# Nanobody variants against the Dethiosulfovibrio protein YjcQ

An aspartate near the end of a helix was the landmark of this site on YjcQ, a protein from Dethiosulfovibrio. Beyond it, a short loop led into a second helix.

Target sequence: MMKLETKELVLVAIYTEYQKDLPKMESISPDSIGIDPQLFNVAICKLDNEGYIRDAVMVFAGDEAFPVVVRTSKVKITNTGIEYIEGLFEIERSSRRYDKVRKVAEKLVDNVASQVLIGYITQVLAGF

Starting nanobody: EVQLVESGGGLVQAGGSLRLSCVASGINIGNGMTAWYRQPPGNERDWVATIGKSKTFYADSVKGRFTVSRDNAKNTLYLQMNSLEPEDTATYYCWDPPSPIWGQGTLVTVSS

Predicted starting complex, target first:
């Protein structure tokens, strides 16, 4: 059974959006993927620090270690982030983008309870 | 060849119920993920419900009113729609991710 941390749920959502012809990374938000806003902000910060994404806009209040505001519109998934997700989901690099998203959805639907995340990923599949 | 054929739509008064069917051929829907979508008149296609091997998921707008299920003996997916509202008026489609084609759908019209 696949066990995913919050940062991995956020990364897989970013990976899924990346597969679209015209990705709109601003669509990746706490509400749109069903993740607590503070946990989402921490996850983005961790993903950026670990080199899985870049160009997130993060705003920190005072001496806070993690951002209080995150904007995703310019976020890019890095090759390291892509490889991490594809390794985790056993996705072949040469697979068609539709098949990559399908494999993500199929592996998550029986392992994740989030109505919103499953709805997001399933909607992306319908758009291909 | 995989085919998914929707049926069971019609005209119903608000508060009423309908049961939609999606008959599959060329694939065993009991072993995979499949979903219901709807397209309201003049609007984009929206996700309604997803059924996996063991779990079901619903859009907030239908949760508690709609139930997705399947009958493996008939290779058929169902959508039970209760407490229908005029906003539920749409053409309903089933979707099977291994075969990314859409059928004709089935029209549900909910009158006030």
């Amino acid at each position: 059974m696949m066990k995913l941390e919050t940062k991995e749920l956020v990364l897989v959502a970013i990976y899924t959006e990346y597969q679209k012809d015209l990705p709109k990374m601003e669509s990746i938000s706490p509400d749109s993927i069903g993740i607590d806003p503070q946990l989402f902000n921490v996850a983005i910060c961790k993903l950026d620090n670990e080199g899985y994404i870049r160009d997130a806009v993060m705003v920190f209040a005072g001496d806070e270690a993690f951002p209080v505001v995150v904007r995703t519109s310019k976020v890019k998934i890095t090759n390291t982030g892509i490889e991490y997700i594809e390794g985790l989901f056993e996705i072949e690099r040469s697979s068609r983008r539709y098949d990559k998203v399908r494999k993500v959805a199929e592996k998550l639907v029986d392992n994740v309870a989030s109505q919103v995340l499953i709805g997001y990923i399933t909607q992306v599949l319908a758009g291909f | 060849e995989v085919q998914l054929v929707e049926s069971g739509g019609g005209l119903v008064q608000a508060g009423g119920s309908l049961r939609l069917s999606c008959v599959a051929s060329g694939i065993n829907i009991g072993n995979g993920m499949t979903a219901w979508y709807r397209q309201p008149p003049g609007n984009e296609r929206d996700w309604v419900a997803t059924i996996g091997k063991s779990k079901t998921f619903y859009a907030d707008s239908v949760k508690g009113r709609f139930t997705v299920s399947r009958d493996n003996a008939k290779n058929t997916l169902y959508l039970q729609m209760n407490s229908l509202e005029p906003e539920d008026t749409a053409t309903y489609y089933c979707w099977d991710p291994p075969s990314p084609i859409w059928g004709q759908g089935t029209l549900v019209t909910v009158s006030s």

All structures and binding outcomes here were computed, not measured. Residues are numbered sequentially along each chain, without an antibody numbering scheme.

In the starting model, the binder's CDR2 lay beside that aspartate, D110. Its framework rested against target G119, T122 and A126, and its CDR3 reached target Y98 and R102.

## Round 1: K55F

Binder K55, in CDR2, only grazed the target from V109 to A113. Phenylalanine was strongly disfavored by the calculation. No reliable pose emerged, so contacts could not explain the loss.

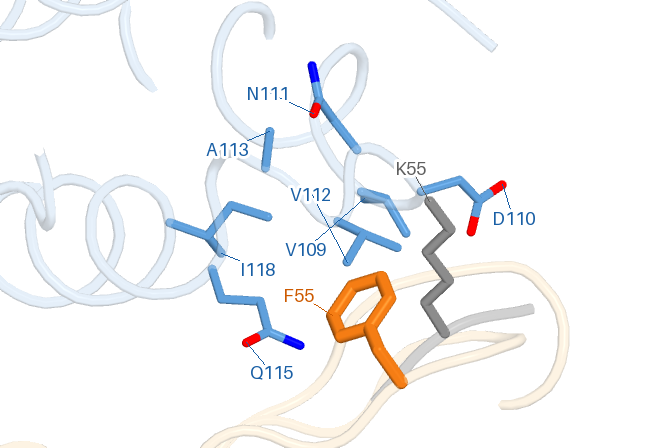
K55F near target V109 to A113, with the old side chain gray, the new one orange and target residues blue. These views use one predicted model apiece and draw its polar contacts as dashes; a bond that most other predictions lack is treated as absent in the text.

## Round 2: P100Q

Binder P100, in CDR3, lay against target Y98. Predicted binding was improved, and the change was kept. Glutamine also rested on Y98, while a few packing contacts elsewhere disappeared, leaving no evident reason for the gain.

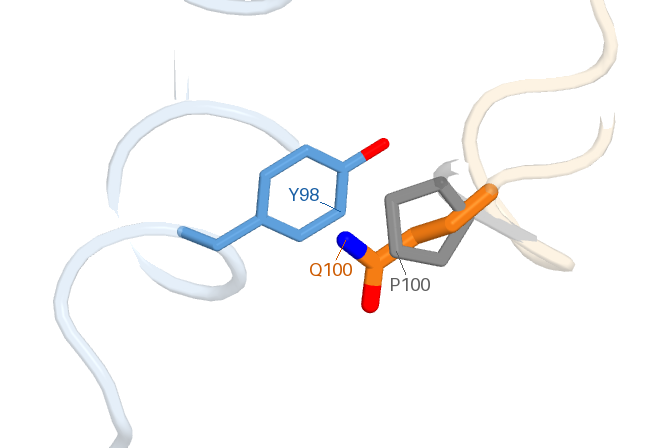
P100Q beside target Y98.

## Round 3: K55R

Arginine replaced the binder lysine that skirted target V109 to A113. Predicted binding was essentially unchanged, and the change was set aside. R55 lay against target D110 and N111 and hydrogen-bonded to the V112 backbone. Lost packing by binder M33 and T50 may have offset these additions.

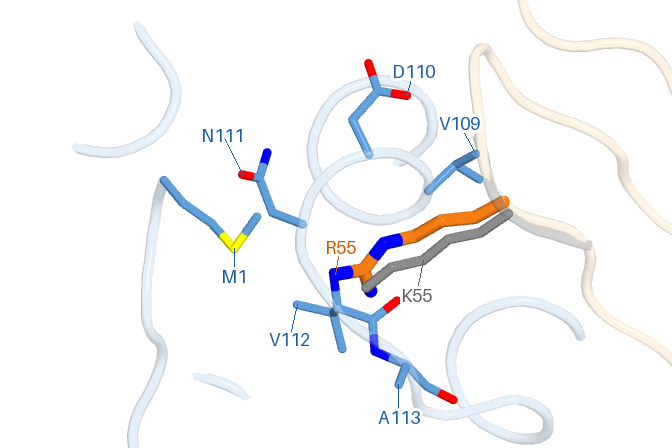
K55R with target V109, D110, N111 and V112.

## Round 4: K55R + F57V

Binder K55 had little contact, whereas its CDR2 neighbor F57 spread over target V109, V112 to Q115, and I118. The pair was predicted to bind more tightly and became part of the best design so far.

R55 hydrogen-bonded to the backbone of target V109 and V112, and through its own backbone to D110. V57 touched target V109, Q115 and I118. Arginine suits the exposed carbonyls at a helix end, but had brought no gain alone, so valine may have let it settle differently. F57V was never tried separately.

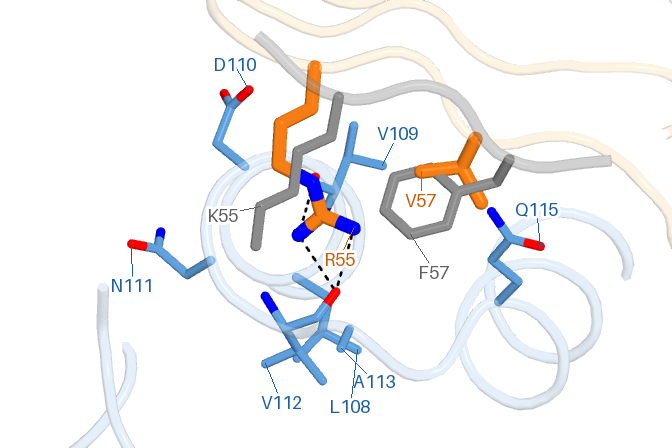
K55R + F57V near target V109, D110, V112 and Q115.

## Round 5: R55Y

Binder R55 bridged the backbone of target V109 and V112 and contacted D110. With tyrosine, the design was expected to be a much weaker binder. Y55 merely leaned on V112, and binder S54 lost its backbone bond to D110. An aromatic ring probably could not replace arginine's hydrogen-bond donors, consistent with the phenylalanine result.

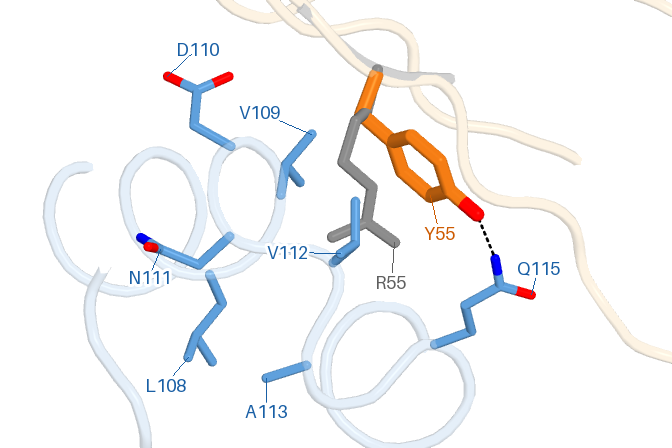
R55Y beside target V109, D110 and V112.

## Round 6: R55K + Q100F

Binder R55 held the target backbone at V109 and V112, while binder Q100 rested on target Y98. Predicted binding was sharply reduced. K55 contacted only D110, F100 stayed on Y98, and binder P97 lost its packing against target R102 and L125. Either the missing arginine bonds or the disturbed CDR3 could have been responsible.

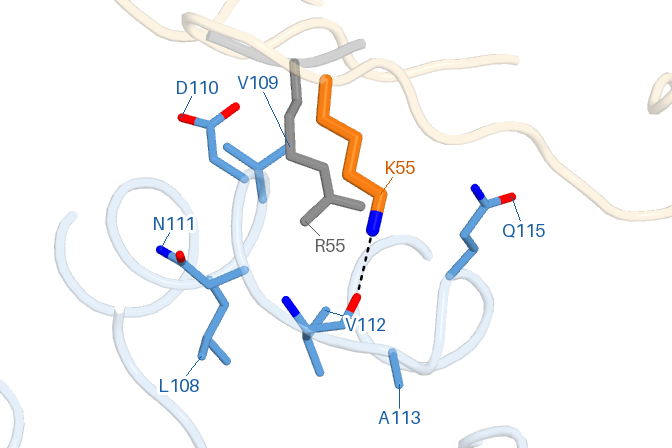
R55K near target V109, D110 and V112.

## Round 7: P97A

Binder P97, in CDR3, touched target R102 and L125 and hydrogen-bonded through its backbone to target Y98. The calculation favored alanine, which was carried forward.

A97 retained the Y98 and R102 contacts but left L125. Elsewhere, binder T50 gained packing against target I118 and a hydrogen bond to T122. Removing the rigid proline ring may have let the binder sit better on the second helix.

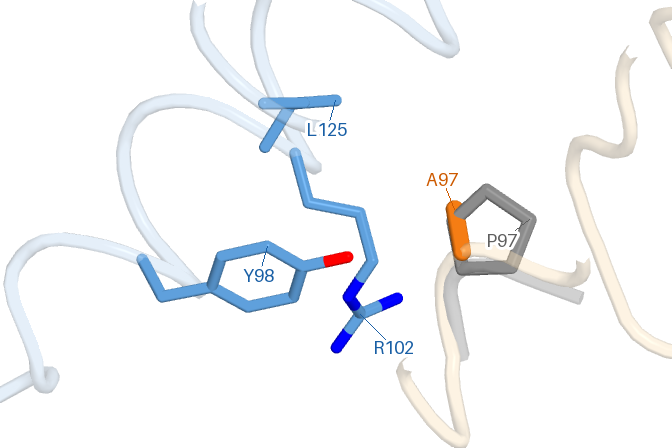
P97A among target Y98, R102 and L125.

## Round 8: G52I

Binder G52, in CDR2, made only glancing contact with target V109 and D110. Isoleucine was about level by the score and was not adopted. It reached target A105, E106 and V109, but binder T50 came away from V109 and I118, apparently trading one patch of packing for another.

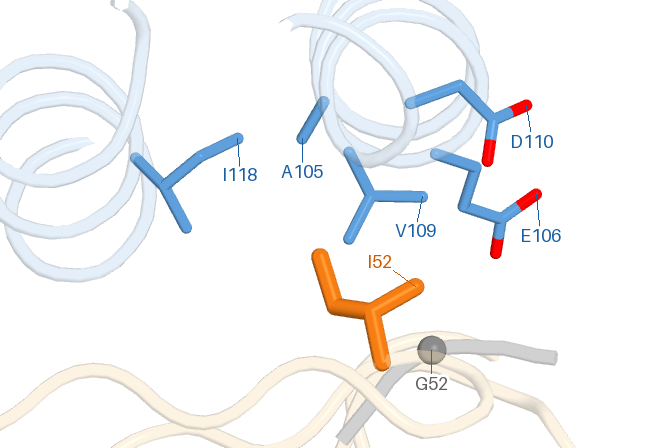
G52I facing target A105, E106 and V109.

## Round 9: G30N

Binder G30, in CDR1, had no consistent contact with the target. Predicted binding was about the same, so glycine stayed. Asparagine found no lasting partner either, suggesting that this position lay outside the interface.

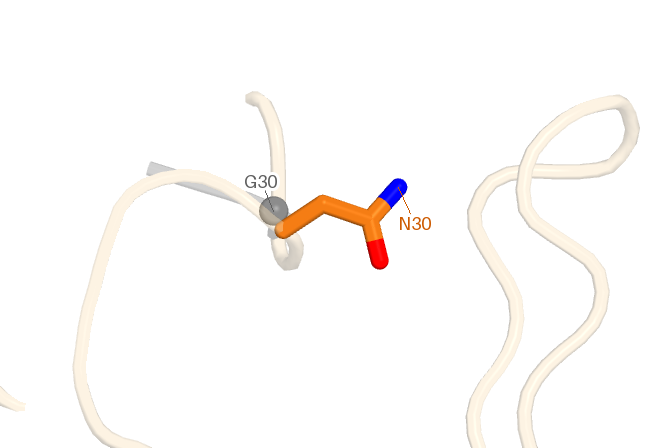
G30N, with no target residue near enough to be drawn.

## Round 10: P98K

Binder P98, in CDR3, sat at the fringe of target R102 and E106. The calculation showed no clear preference, and proline remained. Lysine lay along R102 but formed no salt bridge with E106, which may be why its charge brought no benefit.

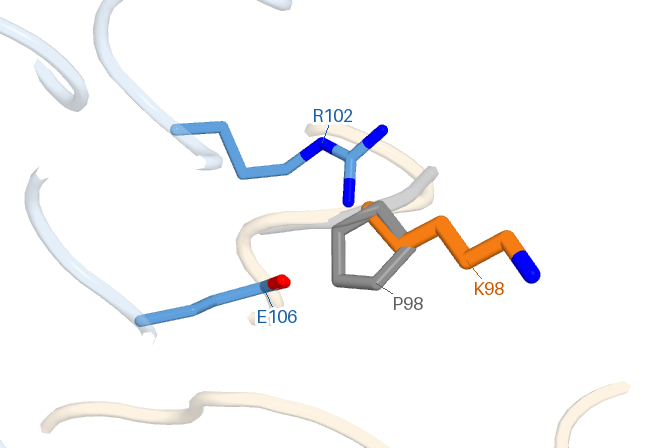
P98K near target R102 and E106.

## Round 11: K53P

Binder K53, in CDR2, hydrogen-bonded through its backbone to target D110. The variant was predicted to bind about as tightly and was not kept. Proline, which has no backbone NH, lost the bond but rested against D110. That packing and the neighboring CDR2 bonds may have compensated.

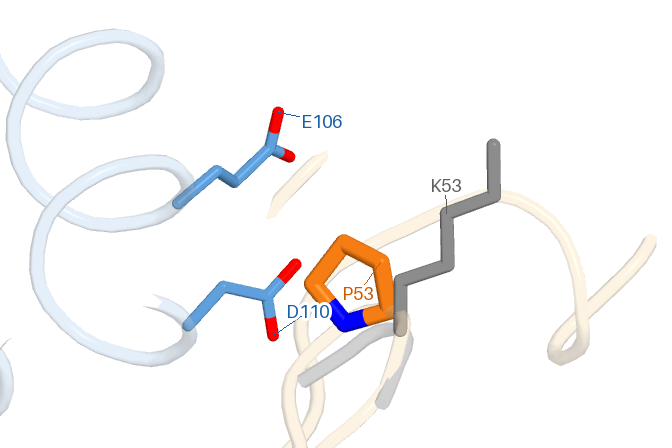
K53P beside target E106 and D110.

## Round 12: G52E

Glutamate replaced the binder glycine that brushed target V109 and D110. The result was far inferior by the score. E52 sat close to the acidic target residues E106 and D110, and binder Y37 and W47 lost packing against target T122. Since isoleucine had been tolerated here, charge repulsion was a likelier cause than bulk.

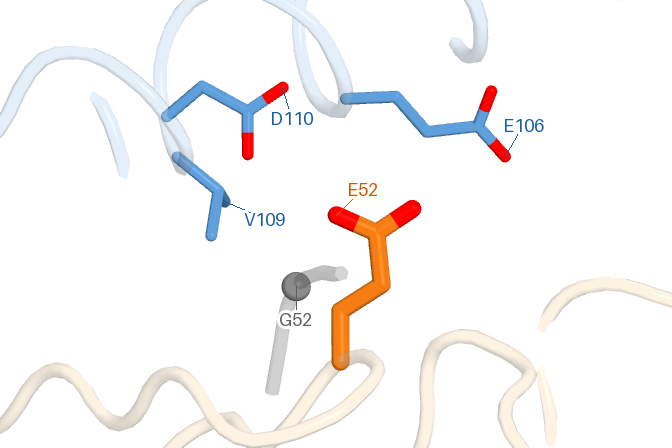
G52E with target E106, V109 and D110.

## Round 13: V57Y

Binder V57 touched target Q115 and I118. Tyrosine left predicted binding essentially unchanged, and valine was retained. Y57 covered more surface and hydrogen-bonded to the backbone of target V109 and V112, while binder R55 lost its bond to V109. The two side chains may have competed for the same backbone groups.

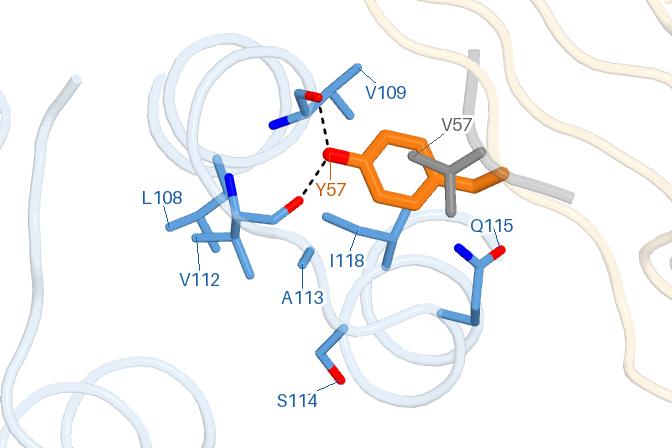
V57Y near target V109, V112, Q115 and I118.

## Round 14: Q100E

Binder Q100 lay against target Y98. With glutamate, the design was predicted to bind more weakly. E100 kept that contact and formed a salt bridge with target R96, but also approached target D99. Repulsion from the aspartate, or the cost of partly burying a charge, may have outweighed the bridge.

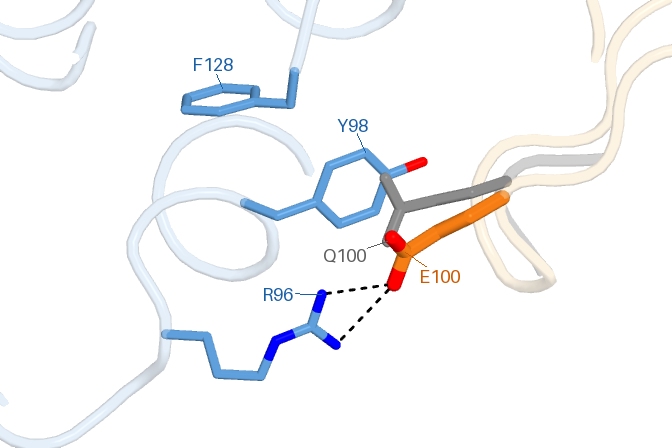
Q100E with target R96, Y98 and F128.

## Round 15: S54Y

Binder S54, in CDR2, hydrogen-bonded to target D110 through both backbone and side chain. The variant was expected to be a comparable binder, and serine stayed. Tyrosine preserved the backbone bond and replaced the side-chain bond with packing, seemingly an even exchange.

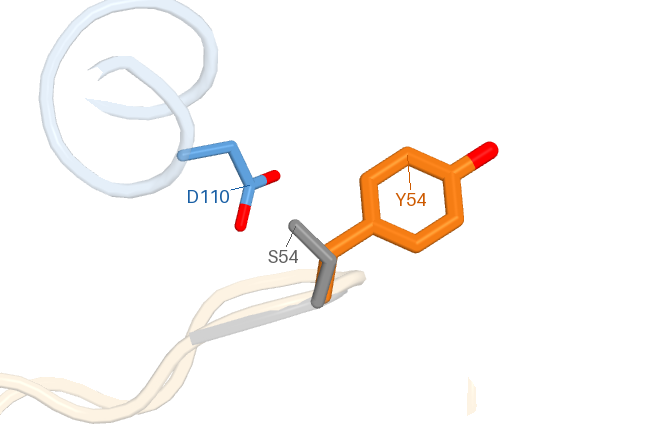
S54Y beside target D110.

## Round 16: M33V + A35N

In the binder's CDR1, M33 lay against target A105 and E106, and A35 scarcely reached target T122. The calculation strongly disfavored the pair. V33 kept only E106, N35 gained nothing, and binder Y37 and T50 lost contacts on the second helix. Shortening residue 33 or placing a larger polar group at 35 may have unsettled this face, but the effects could not be separated.

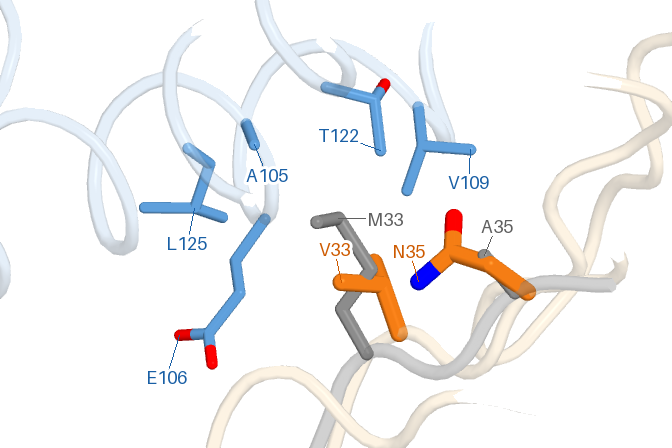
M33V + A35N facing target A105, E106 and T122.

## Round 17: T50W + K53D

Binder T50, in CDR2, touched target V109 and I118 and hydrogen-bonded to T122, while the backbone of binder K53 bonded to target D110. Predicted binding was greatly reduced.

W50 spanned target A105, V109, T122 and L125 without threonine's hydrogen bond. D53 kept its backbone bond but put a negative charge beside D110, and binder R55 lost its backbone bond to that residue. Crowding, repulsion or both were plausible causes.

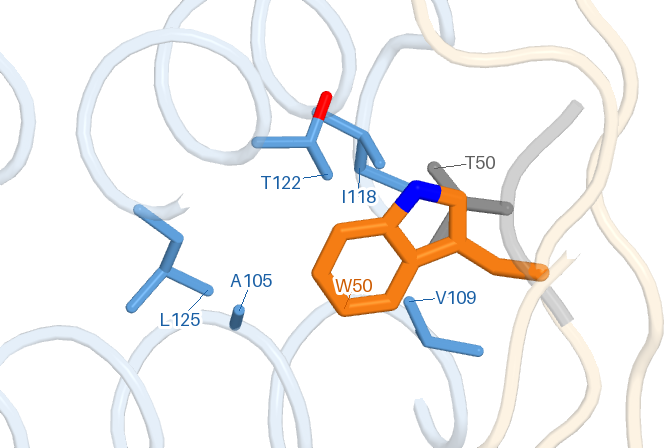
T50W among target A105, V109, I118, T122 and L125.

## The final design and what the target prefers

The best design overall carried K55R + F57V + P97A + Q100 in place of the original proline (P100Q). It was predicted to bind far more tightly than the starting nanobody, with a confidently modelled interface.

Final sequence: EVQLVESGGGLVQAGGSLRLSCVASGINIGNGMTAWYRQPPGNERDWVATIGKSRTVYADSVKGRFTVSRDNAKNTLYLQMNSLEPEDTATYYCWDAPSQIWGQGTLVTVSS

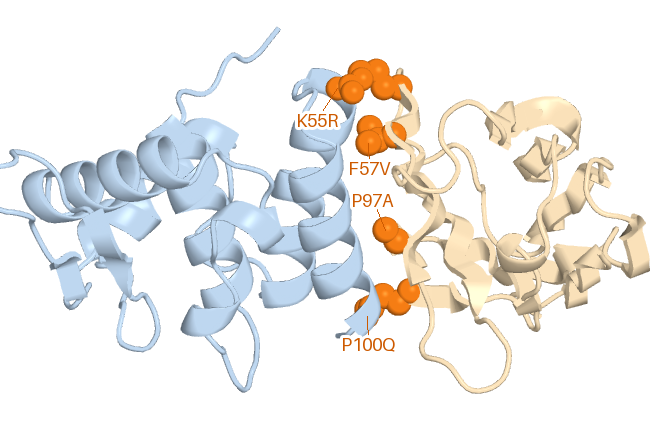
The final complex, with the target pale blue, the binder pale orange and side chains that differ from the start as orange spheres.

At the target's helix end, the predictions favored a CDR2 that held D110 through the backbone of binder residues 53 to 55. Arginine at 55, paired with valine at 57, also reached the backbone of target V109 and V112. Nearby binder positions were permissive: isoleucine at 52, proline at 53 and tyrosine at 54 or 57 were each tolerated without gain.

Along the helices, the favored model placed binder M33 on target A105 and E106, and the small, hydroxyl-bearing binder T50 among V109, I118 and T122. The binder aromatics Y37, W47, W95 and W102 covered the target from G119 to A126, though none was varied. In CDR3, near target Y98 and R102, the calculation preferred alanine at 97 and neutral glutamine at 100 to the original prolines.

The predictions argued against aromatic residues at binder position 55, and against glutamate at 52 or 100, where it met target carboxylates. R55K + Q100F, M33V + A35N and T50W + K53D were disfavored as pairs, with individual blame unresolved. Extra contacts alone did not ensure tighter predicted binding, particularly when neighboring residues lost theirs.